Q: What is the target, and where does the binder sit?

A: It is a flagellin N-methylase from Rhodobacterales, possibly one domain of it. The binder, a nanobody, sits on a patch of helices and loops. Structures and binding effects alike come from a computer model's assessment of the interface, not from measurement.

Q: Here is the target: MSIDLTADCSRCAALCCMALAFDKGADFALDKPAGVGCVNLRGDFGCQIHDSRIDAGFSGCLKFDCLGAGQRITQEVFAGVDWRDTPAAIPDIIEAFRILREVHRLHELLGFAADLPLAPAQRDLLHALMEELAPNGGWTADSLNQLPLGRLSSDATSFLGSLKTLAKRGGISGKA

And the starting nanobody: EVQLVESGGGLVQAGGSLRLSCVASGITFGIYFMAWYRQPPGNERDWVATIIAEFTYYADSVKGRFTVSRDNAKNTLYLQMNSLEPEDTATYYCWDLRRKIWGQGTLVTVSS

Modelled complex:
């Protein structure tokens, strides 16, 4: 049921450095449109200013966490694609990355609720929501594009808002 | 790199109030996923309250008396404790759910 929410940039085609727009200001030293690779990007998808991003005016890069979506989009959904070789795929890669990052965000959010003293019915609902966010067989670009993300987001927040009455402490520490 | 430091504990009479603070350092943006735990003398840590984004949750023993809040401009988590009882005597710890780190604790003693 667990998703690896840890970014592994060594397995990612620098999707955040391409997909995200930069607005020049406190967080980014320059403007960059979405879909354009950052000027600081090396050929191996590394960042040439990685250790000096704050001093170079790119503190915004430290505020973004893809929650492991970058390597999954790169390796699993698009089979190791290099978007520099297939620029026509960039809009599809950006959209899949946006959707999967939101899926991972919802999974993380619901995951924090697992440590609450949930009643059995509440735990069953949590489990069902998290399974919907982590289907067997993983994701394709098509399955991500067809995902009812708005409903899933609403269901997650409604679930969290519904937890007004919880089980007694023993139910959680009982190691369900 | 990230550190949590609690403060605001002390000695208070039953029925009194205290506000605990947990300051997070080494963070470049807000704290959204935090909890308070407490460890009574000679006992295990007990869950007190959790904040997950805009949602707050409380143990039955403190519901209605304790309120968790945050100030993301100051990277500070608060626990407002009202109507304190001697059973609330404990070392109170903040916990960061995402980073899985504990603060060092602040002692609250409630005298009868």
């Amino acid at each position: 049921m667990s998703i690896d929410l840890t970014a592994d940039c060594s397995r990612c085609a620098a999707l955040c450095c391409m997909a995200l727009a930069f607005d020049k200001g406190a967080d980014f030293a320059l403007d960059k449109p979405a879909g354009v690779g950052c000027v600081n990007l090396r050929g191996d998808f590394g960042c040439q200013i990685h250790d000096s991003r704050i001093d170079a005016g790119f503190s915004g890069c430290l505020k973004f966490d893809c929650l492991g979506a970058g390597q999954r989009i790169t390796q699993e959904v698009f089979a190791g694609v290099d978007w520099r070789d297939t620029p026509a795929a960039i809009p599809d890669i950006i959209e899949a990355f946006r959707i999967l990052r939101e899926v991972h965000r919802l999974h993380e959010l619901l995951g924090f609720a697992a440590d609450l003293p949930l009643a059995p019915a509440q735990r069953d609902l949590l489990h069902a929501l998290m399974e919907e966010l982590a289907p067997n067989g993983g994701w394709t670009a098509d399955s991500l594009n067809q995902l009812p993300l708005g409903r899933l987001s609403s269901d997650a927040t409604s679930f969290l808002g519904s937890l007004k009455t919880l089980a007694k402490r023993g139910g959680i520490s009982g190691k369900a | 790199e990230v550190q949590l430091v609690e403060s605001g504990g002390g000695l208070v009479q039953a029925g009194g109030s205290l506000r605990l603070s947990c300051v997070a350092s080494g963070i470049t943006f807000g704290i959204y996923f935090m909890a308070w735990y407490r460890q009574p003398p000679g006992n295990e840590r007990d869950w007190v309250a959790t904040i997950i984004a805009e949602f707050t949750y409380y143990a039955d023993s403190v519901k209605g008396r304790f309120t968790v809040s945050r100030d993301n401009a100051k990277n500070t988590l608060y626990l407002q404790m009202n109507s304190l009882e001697p059973e609330d005597t404990a070392t109170y710890y903040c916990w960061d759910l995402r980073r899985k780190i504990w603060g060092q604790g602040t002692l609250v003693t409630v005298s009868s």

How do they meet?

A: Numbering is sequential along each chain, not by an antibody scheme. The binder's Phe33, Ile52, Leu97 and Arg98 gather around target Phe112, while its Trp47, Thr50 and Tyr57 meet target Leu116. This design is the reference, and edits carry forward only when a candidate improves on it.

Q: What happens with leucine in place of both Ile52 and Phe55 in CDR2?

A: The pair is predicted to diminish binding sharply. In the reference, Ile52 touches target Phe112 and Ala113, and Phe55 covers target Thr157, Leu160 and Gly161. The candidate has no reliable pose, suggesting that shape matters as well as hydrophobicity.

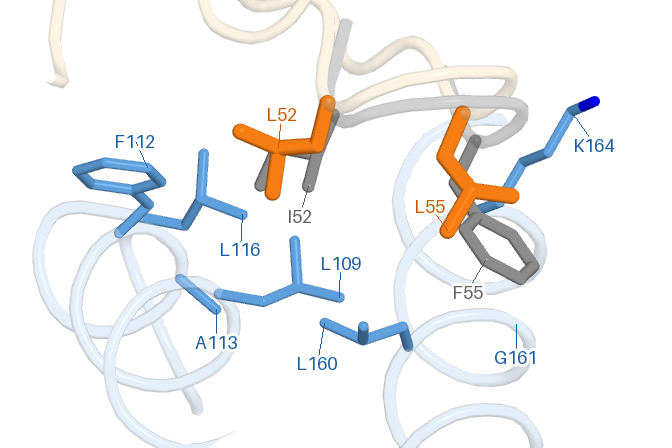
Leucines at 52 and 55 near target Phe112 and Leu160, with old side chains gray, new ones orange and target residues blue. Each close-up shows one of several predicted models, with close polar atoms joined by dashes; only those that persist from model to model count as bonds in the text.

Q: And glycine in place of Phe29, with isoleucine in place of Thr56?

A: That is predicted to be very damaging. Glycine removes a CDR1 ring resting against target Lys63, whereas Thr56 in CDR2 has no stable contact to lose. The candidate's placement is uncertain, leaving the cause open.

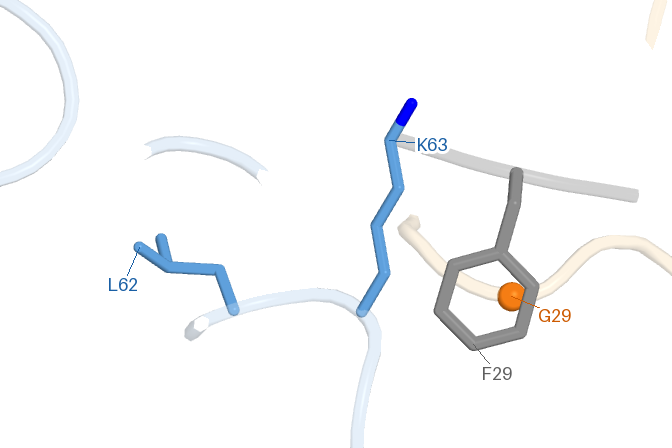
Glycine at 29, overlaid on the reference pose near target Leu62 and Lys63.

Q: What about glutamate in place of Phe29 and phenylalanine in place of Ile52?

A: These edits are predicted to diminish binding. Both positions lose their contacts, and the nanobody adopts a different pose. A ring at 52 may be too bulky beside target Phe112, though neither edit is isolated.

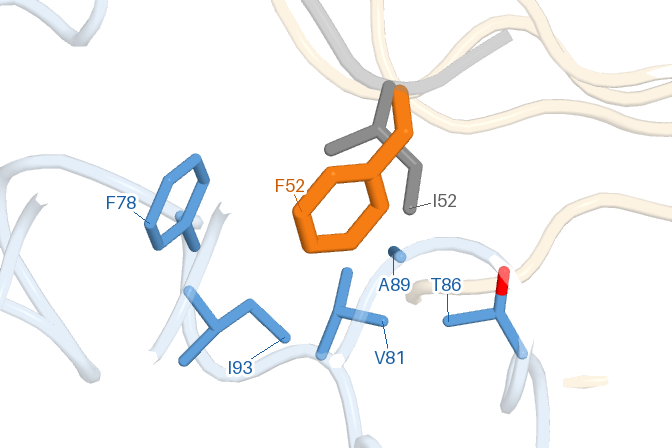
Phenylalanine at 52, with the old binder overlaid on the new pose near target Phe78, Val81 and Ile93.

Q: Aspartate in place of Thr28 and isoleucine in place of Phe55?

A: Binding is predicted to diminish greatly. Position 28 in CDR1 only grazes target Lys63 either way. The pose shifts, and Ile55 keeps target Leu160 but loses Thr157 and Gly161. A flat ring probably covers the helix surface at that glycine better than a branched chain.

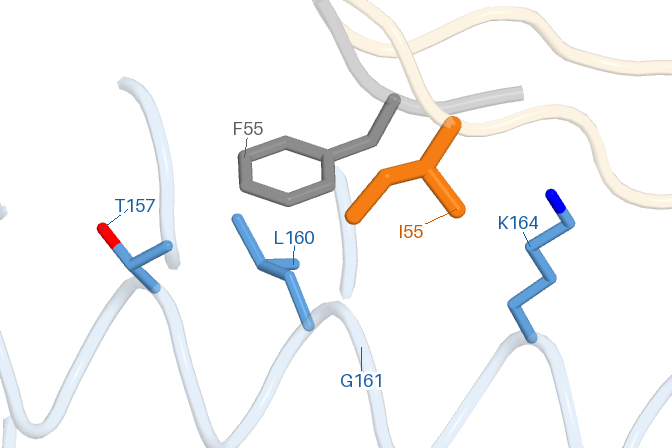
Isoleucine at 55 near target Thr157, Leu160 and Gly161.

Q: How about leucine in place of Phe33 and isoleucine in place of Leu97?

A: Together they are predicted to be severely damaging. The original residues, in CDR1 and CDR3, both lean on target Phe112. No dependable pose emerges to show what their replacements do.

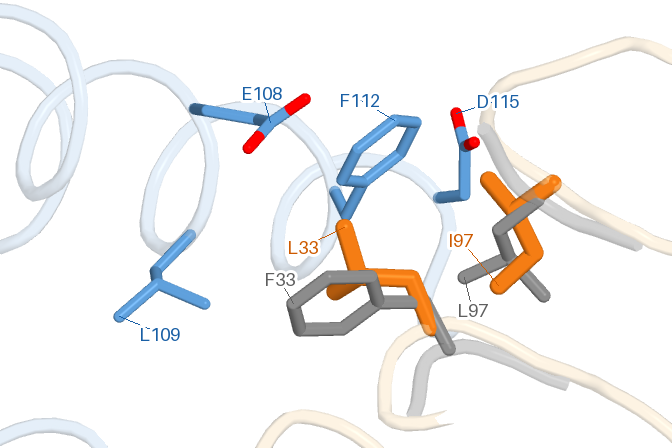
Leucine at 33 and isoleucine at 97 around target Phe112.

Q: Phenylalanine in place of Leu97 and asparagine in place of Arg98?

A: This candidate is predicted to diminish binding steeply. Both reference residues touch target Phe112, and Arg98 forms a salt bridge with target Glu108. Neutral asparagine cannot supply that charge pair, a plausible cost, although the new pose is uncertain.

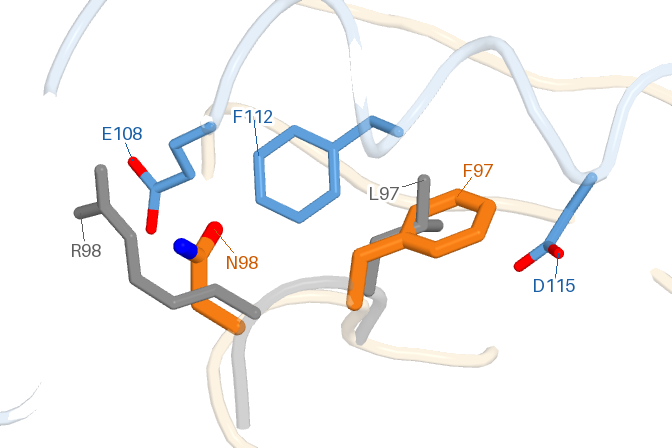
Phenylalanine at 97 and asparagine at 98, overlaid on the reference pose near target Glu108 and Phe112.

Q: What of isoleucine in place of Phe29 and proline in place of Phe55?

A: They are predicted to be highly damaging. The rings that meet target Lys63 and Leu160 are both gone, and the nanobody cannot be placed reliably. Proline might also distort CDR2.

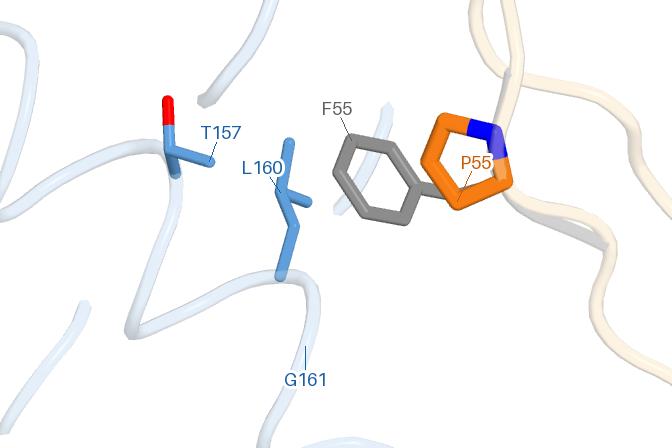
Proline at 55 near target Thr157, Leu160 and Gly161.

Q: And alanine in place of Thr50, with isoleucine in place of Leu97?

A: This pair is predicted to be damaging. Thr50 in CDR2 rests against target Leu116, which the shorter alanine hardly reaches, while Ile97 retains target Phe112. Ile52 picks up target Leu116 and Trp102 reaches target Ala176, apparently without compensating.

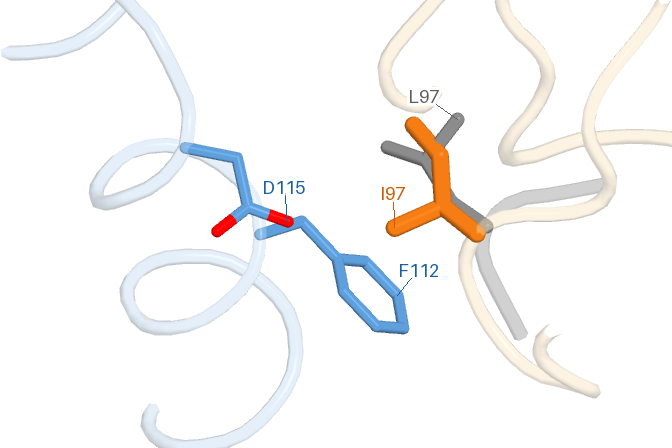
Isoleucine at 97 near target Phe112 and Asp115.

Q: Serine in place of Phe55 and aspartate in place of Leu97?

A: Predicted binding diminishes greatly. Polar groups replace the hydrophobic side chains facing target Leu160 and Phe112. Burying them would probably be costly, but there is no trustworthy pose to confirm it.

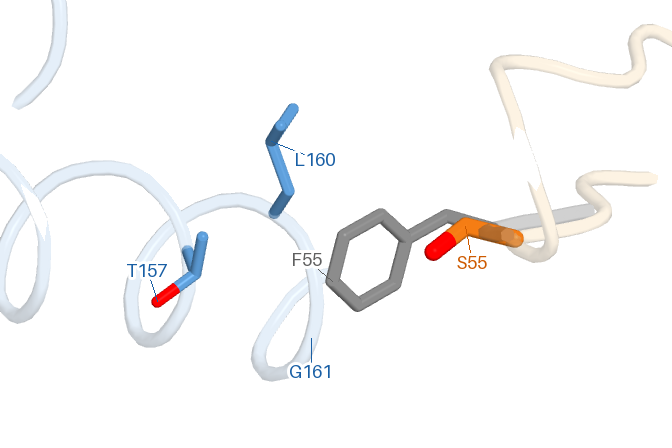
Serine at 55, overlaid on the reference pose near target Thr157, Leu160 and Gly161.

Q: What about valine in place of both Phe33 and Thr50?

A: The edits are predicted to diminish binding. Val33 still touches target Phe112, but position 50 trades target Leu116 for Ile172. Framework Trp47 loses target Leu116 and Leu166, and binder Lys63 loses its hydrogen bond to target Lys164's backbone. These losses seem to outweigh new hydrogen bonds from Thr28 and Tyr37 to the target's backbone.

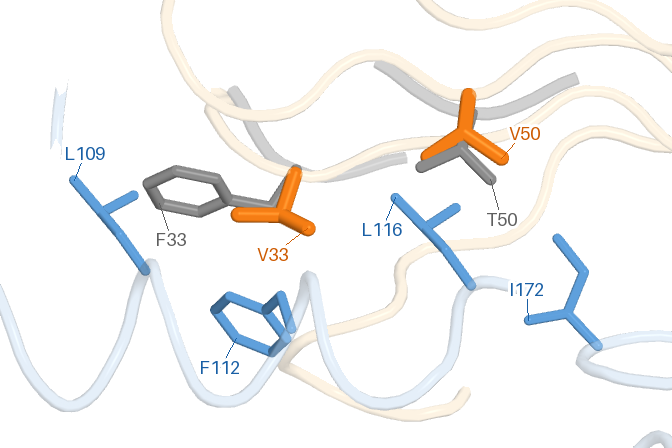
Valines at 33 and 50 near target Phe112, Leu116 and Ile172.

Q: Asparagine in place of Gly30 and leucine in place of Ala53?

A: This candidate is predicted to boost binding and becomes the reference. Ala53 in CDR2 only brushes target Leu109, whereas the longer leucine settles against it. Trp102 also gains target Ala176. Position 30 in CDR1 has no lasting contact either way, so the hydrophobic leucine pairing is the likelier cause, though it is not isolated.

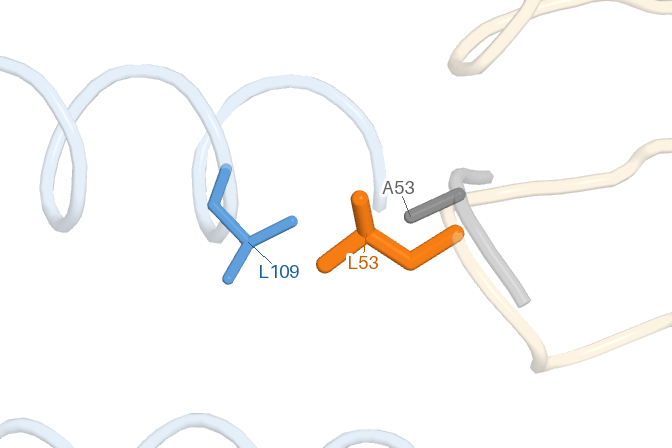
Leucine at 53 beside target Leu109.

Q: How about alanine in place of Phe29 and asparagine in place of Tyr32?

A: They are predicted to be advantageous, and both join Asn30 and Leu53 in the reference. The contacts do not explain why. Phe29 has already lost its hold on the target, and neither CDR1 position has a stable contact before or after. Binder Lys63 and Trp102 even let go of target Lys164 and Ala176.

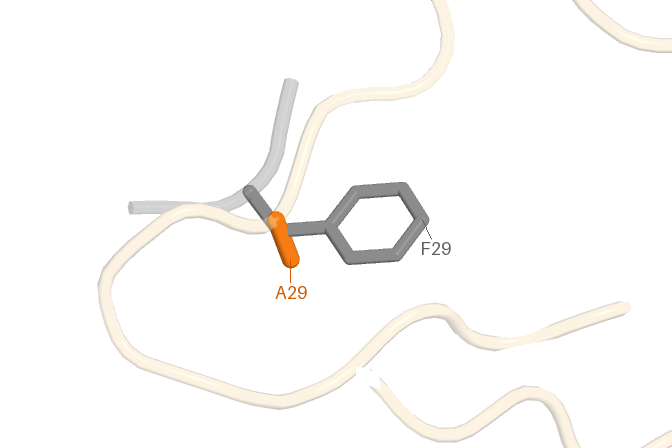
Alanine at 29, with no target residue close enough to draw.

Q: Leucine in place of Phe33 and tyrosine in place of Phe55?

A: These are predicted to be tolerated, with little change, so the reference stands. Leu33 keeps target Phe112. Tyr55 still covers target Leu160 and Gly161 and now hydrogen-bonds to the backbone of Thr157, suggesting that either ring fits. Elsewhere, Tyr37 and Arg45 gain target Gly174, while Arg98 loses target Phe112.

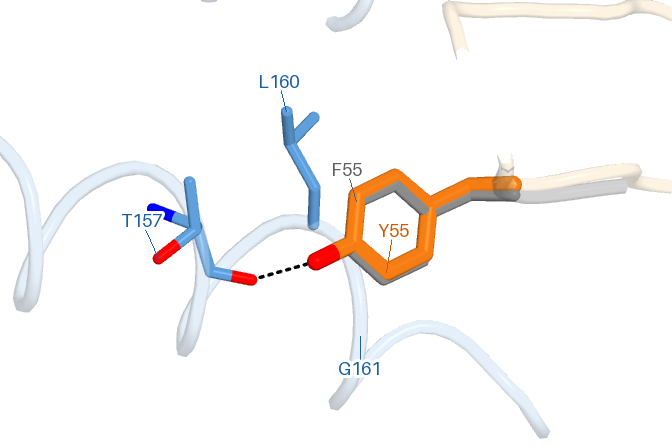
Tyrosine at 55 near target Thr157, Leu160 and Gly161.

Q: And methionine in place of Phe33, with threonine in place of Phe55?

A: That is predicted to be very damaging. Met33 keeps target Phe112 and adds Leu109, but Thr55 leaves target Thr157 and Gly161 and scarcely reaches Leu160. The missing ring at 55 is the probable cause.

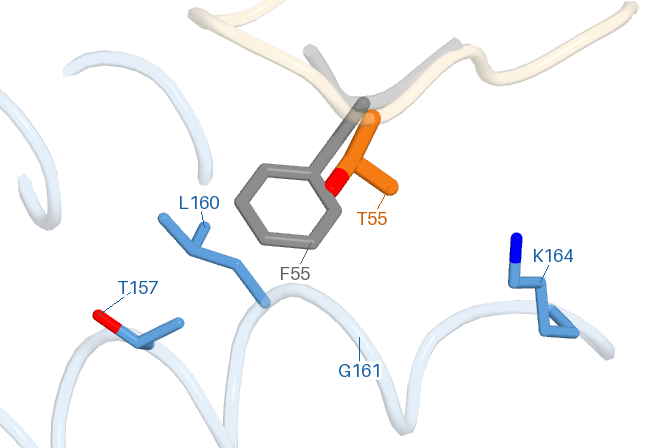
Threonine at 55 near target Thr157, Leu160 and Gly161.

Q: Phenylalanine in place of Leu97 and isoleucine in place of Arg98?

A: Binding is predicted to diminish sharply. The pose moves, both positions leave target Phe112 for the neighborhood of Leu116, and the salt bridge to target Glu108 disappears. Ile27 also loses target Ser59. Extra bulk at 97, lost charge at 98, or both could be responsible.

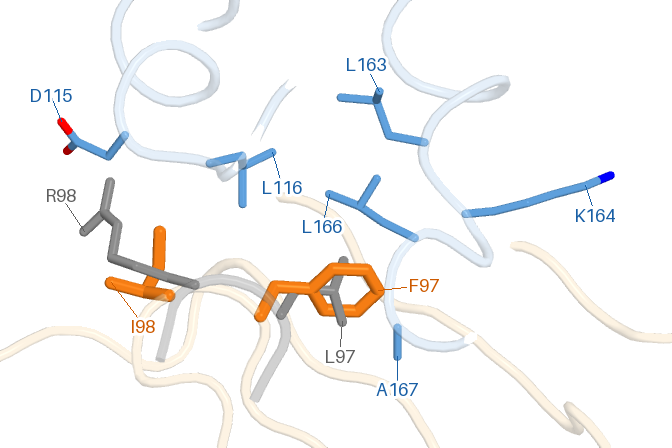
Phenylalanine at 97 and isoleucine at 98, with the old binder overlaid on the new pose near target Leu116 and Ala167.

Q: What of tyrosine in place of Phe55 and leucine in place of Tyr57?

A: The pair is predicted to be damaging. Tyr57 in CDR2 touches target Leu116 and Leu163 and hydrogen-bonds to the backbone of Leu160. In a shifted pose, leucine keeps target Leu163 and gains Leu166, but loses Leu116 and that bond. Tyr55 preserves the ring's contacts, so position 57 is the likelier cause.

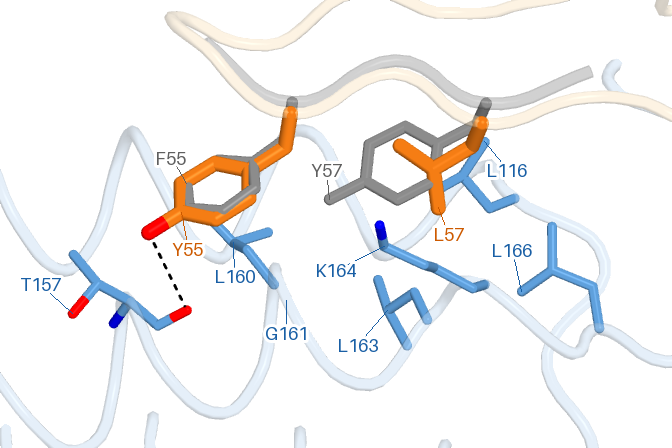
Tyrosine at 55 and leucine at 57 near target Leu160, Leu163 and Leu166.

Q: Leucine in place of Tyr57 and lysine in place of Arg98?

A: These edits are predicted to diminish binding. The pose shifts, yet lysine keeps target Phe112 and the salt bridge to Glu108, adding another to target Asp65. Leu57 holds only target Leu163, again pointing to the missing tyrosine ring and hydroxyl.

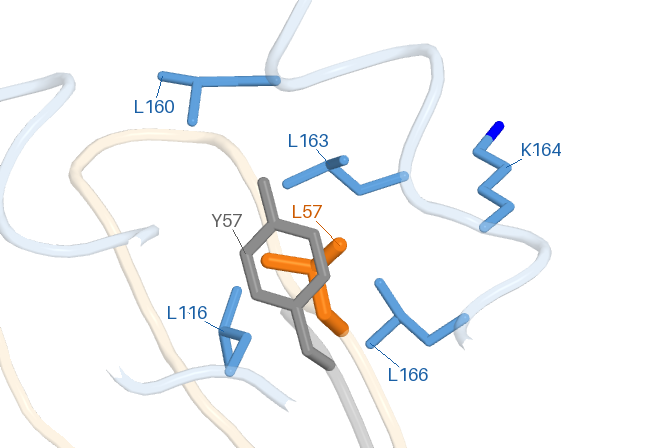
Leucine at 57 near target Leu116, Leu160 and Leu163.

Q: How about aspartate in place of Phe33 and methionine in place of Leu97?

A: They are predicted to be tolerated, with no clear gain, so the reference stays. Both still touch target Phe112 in a shifted pose. Asp33 forms a salt bridge with target Arg105 but sits near the like charge of target Glu108, while Arg98 nears target Arg105 and loses Phe112. Gains and losses may cancel.

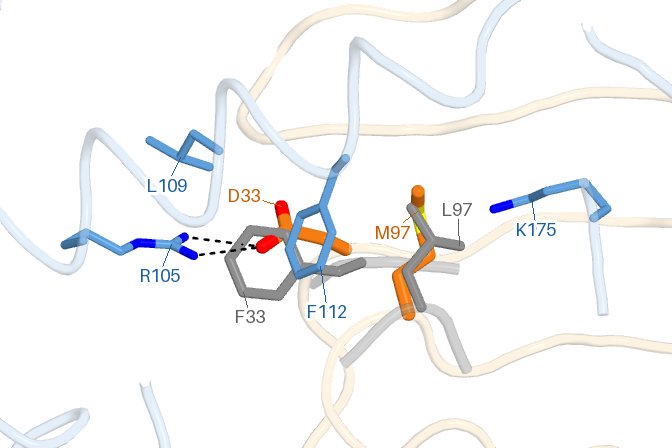
Aspartate at 33 and methionine at 97 near target Arg105 and Phe112.

Q: Which design comes out best overall?

A: The one carrying Ala29, Asn30, Asn32 and Leu53, predicted to bind far better than the start, with a confidently modelled interface: EVQLVESGGGLVQAGGSLRLSCVASGITANINFMAWYRQPPGNERDWVATIILEFTYYADSVKGRFTVSRDNAKNTLYLQMNSLEPEDTATYYCWDLRRKIWGQGTLVTVSS

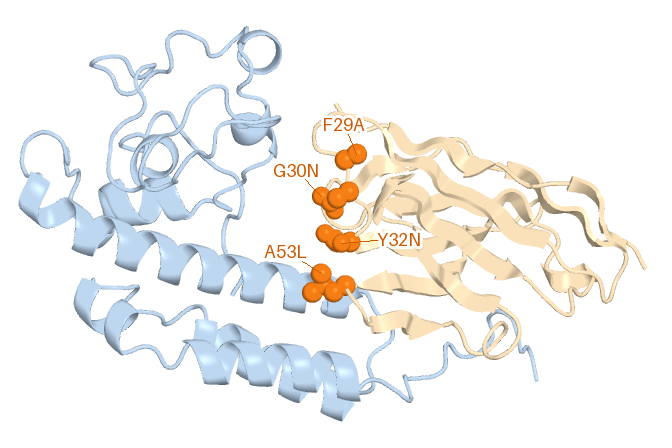
The final complex, with the target pale blue, the binder pale orange and the edited side chains as orange spheres.

Q: What does this target want from a binder?

A: The predictions favor broad hydrophobic coverage with a few polar anchors. Phe33, Ile52 and Leu97 surround target Phe112, Leu53 reaches target Leu109, Trp47 and Thr50 cover target Leu116, and Ile27 and Thr28 meet target Leu62. They also favor phenylalanine or tyrosine at 55 over target Leu160 and Gly161, tyrosine at 57 for its packing and hydrogen bond, and a positive charge at 98 facing target Glu108.

Position 33 can vary in some pairings, and 29 needs no ring. The predictions argue against nonaromatic residues at 55, leucine at 57, phenylalanine at 52 or 97, and neutral residues at 98. Because the edits come in pairs, each preference remains an inference.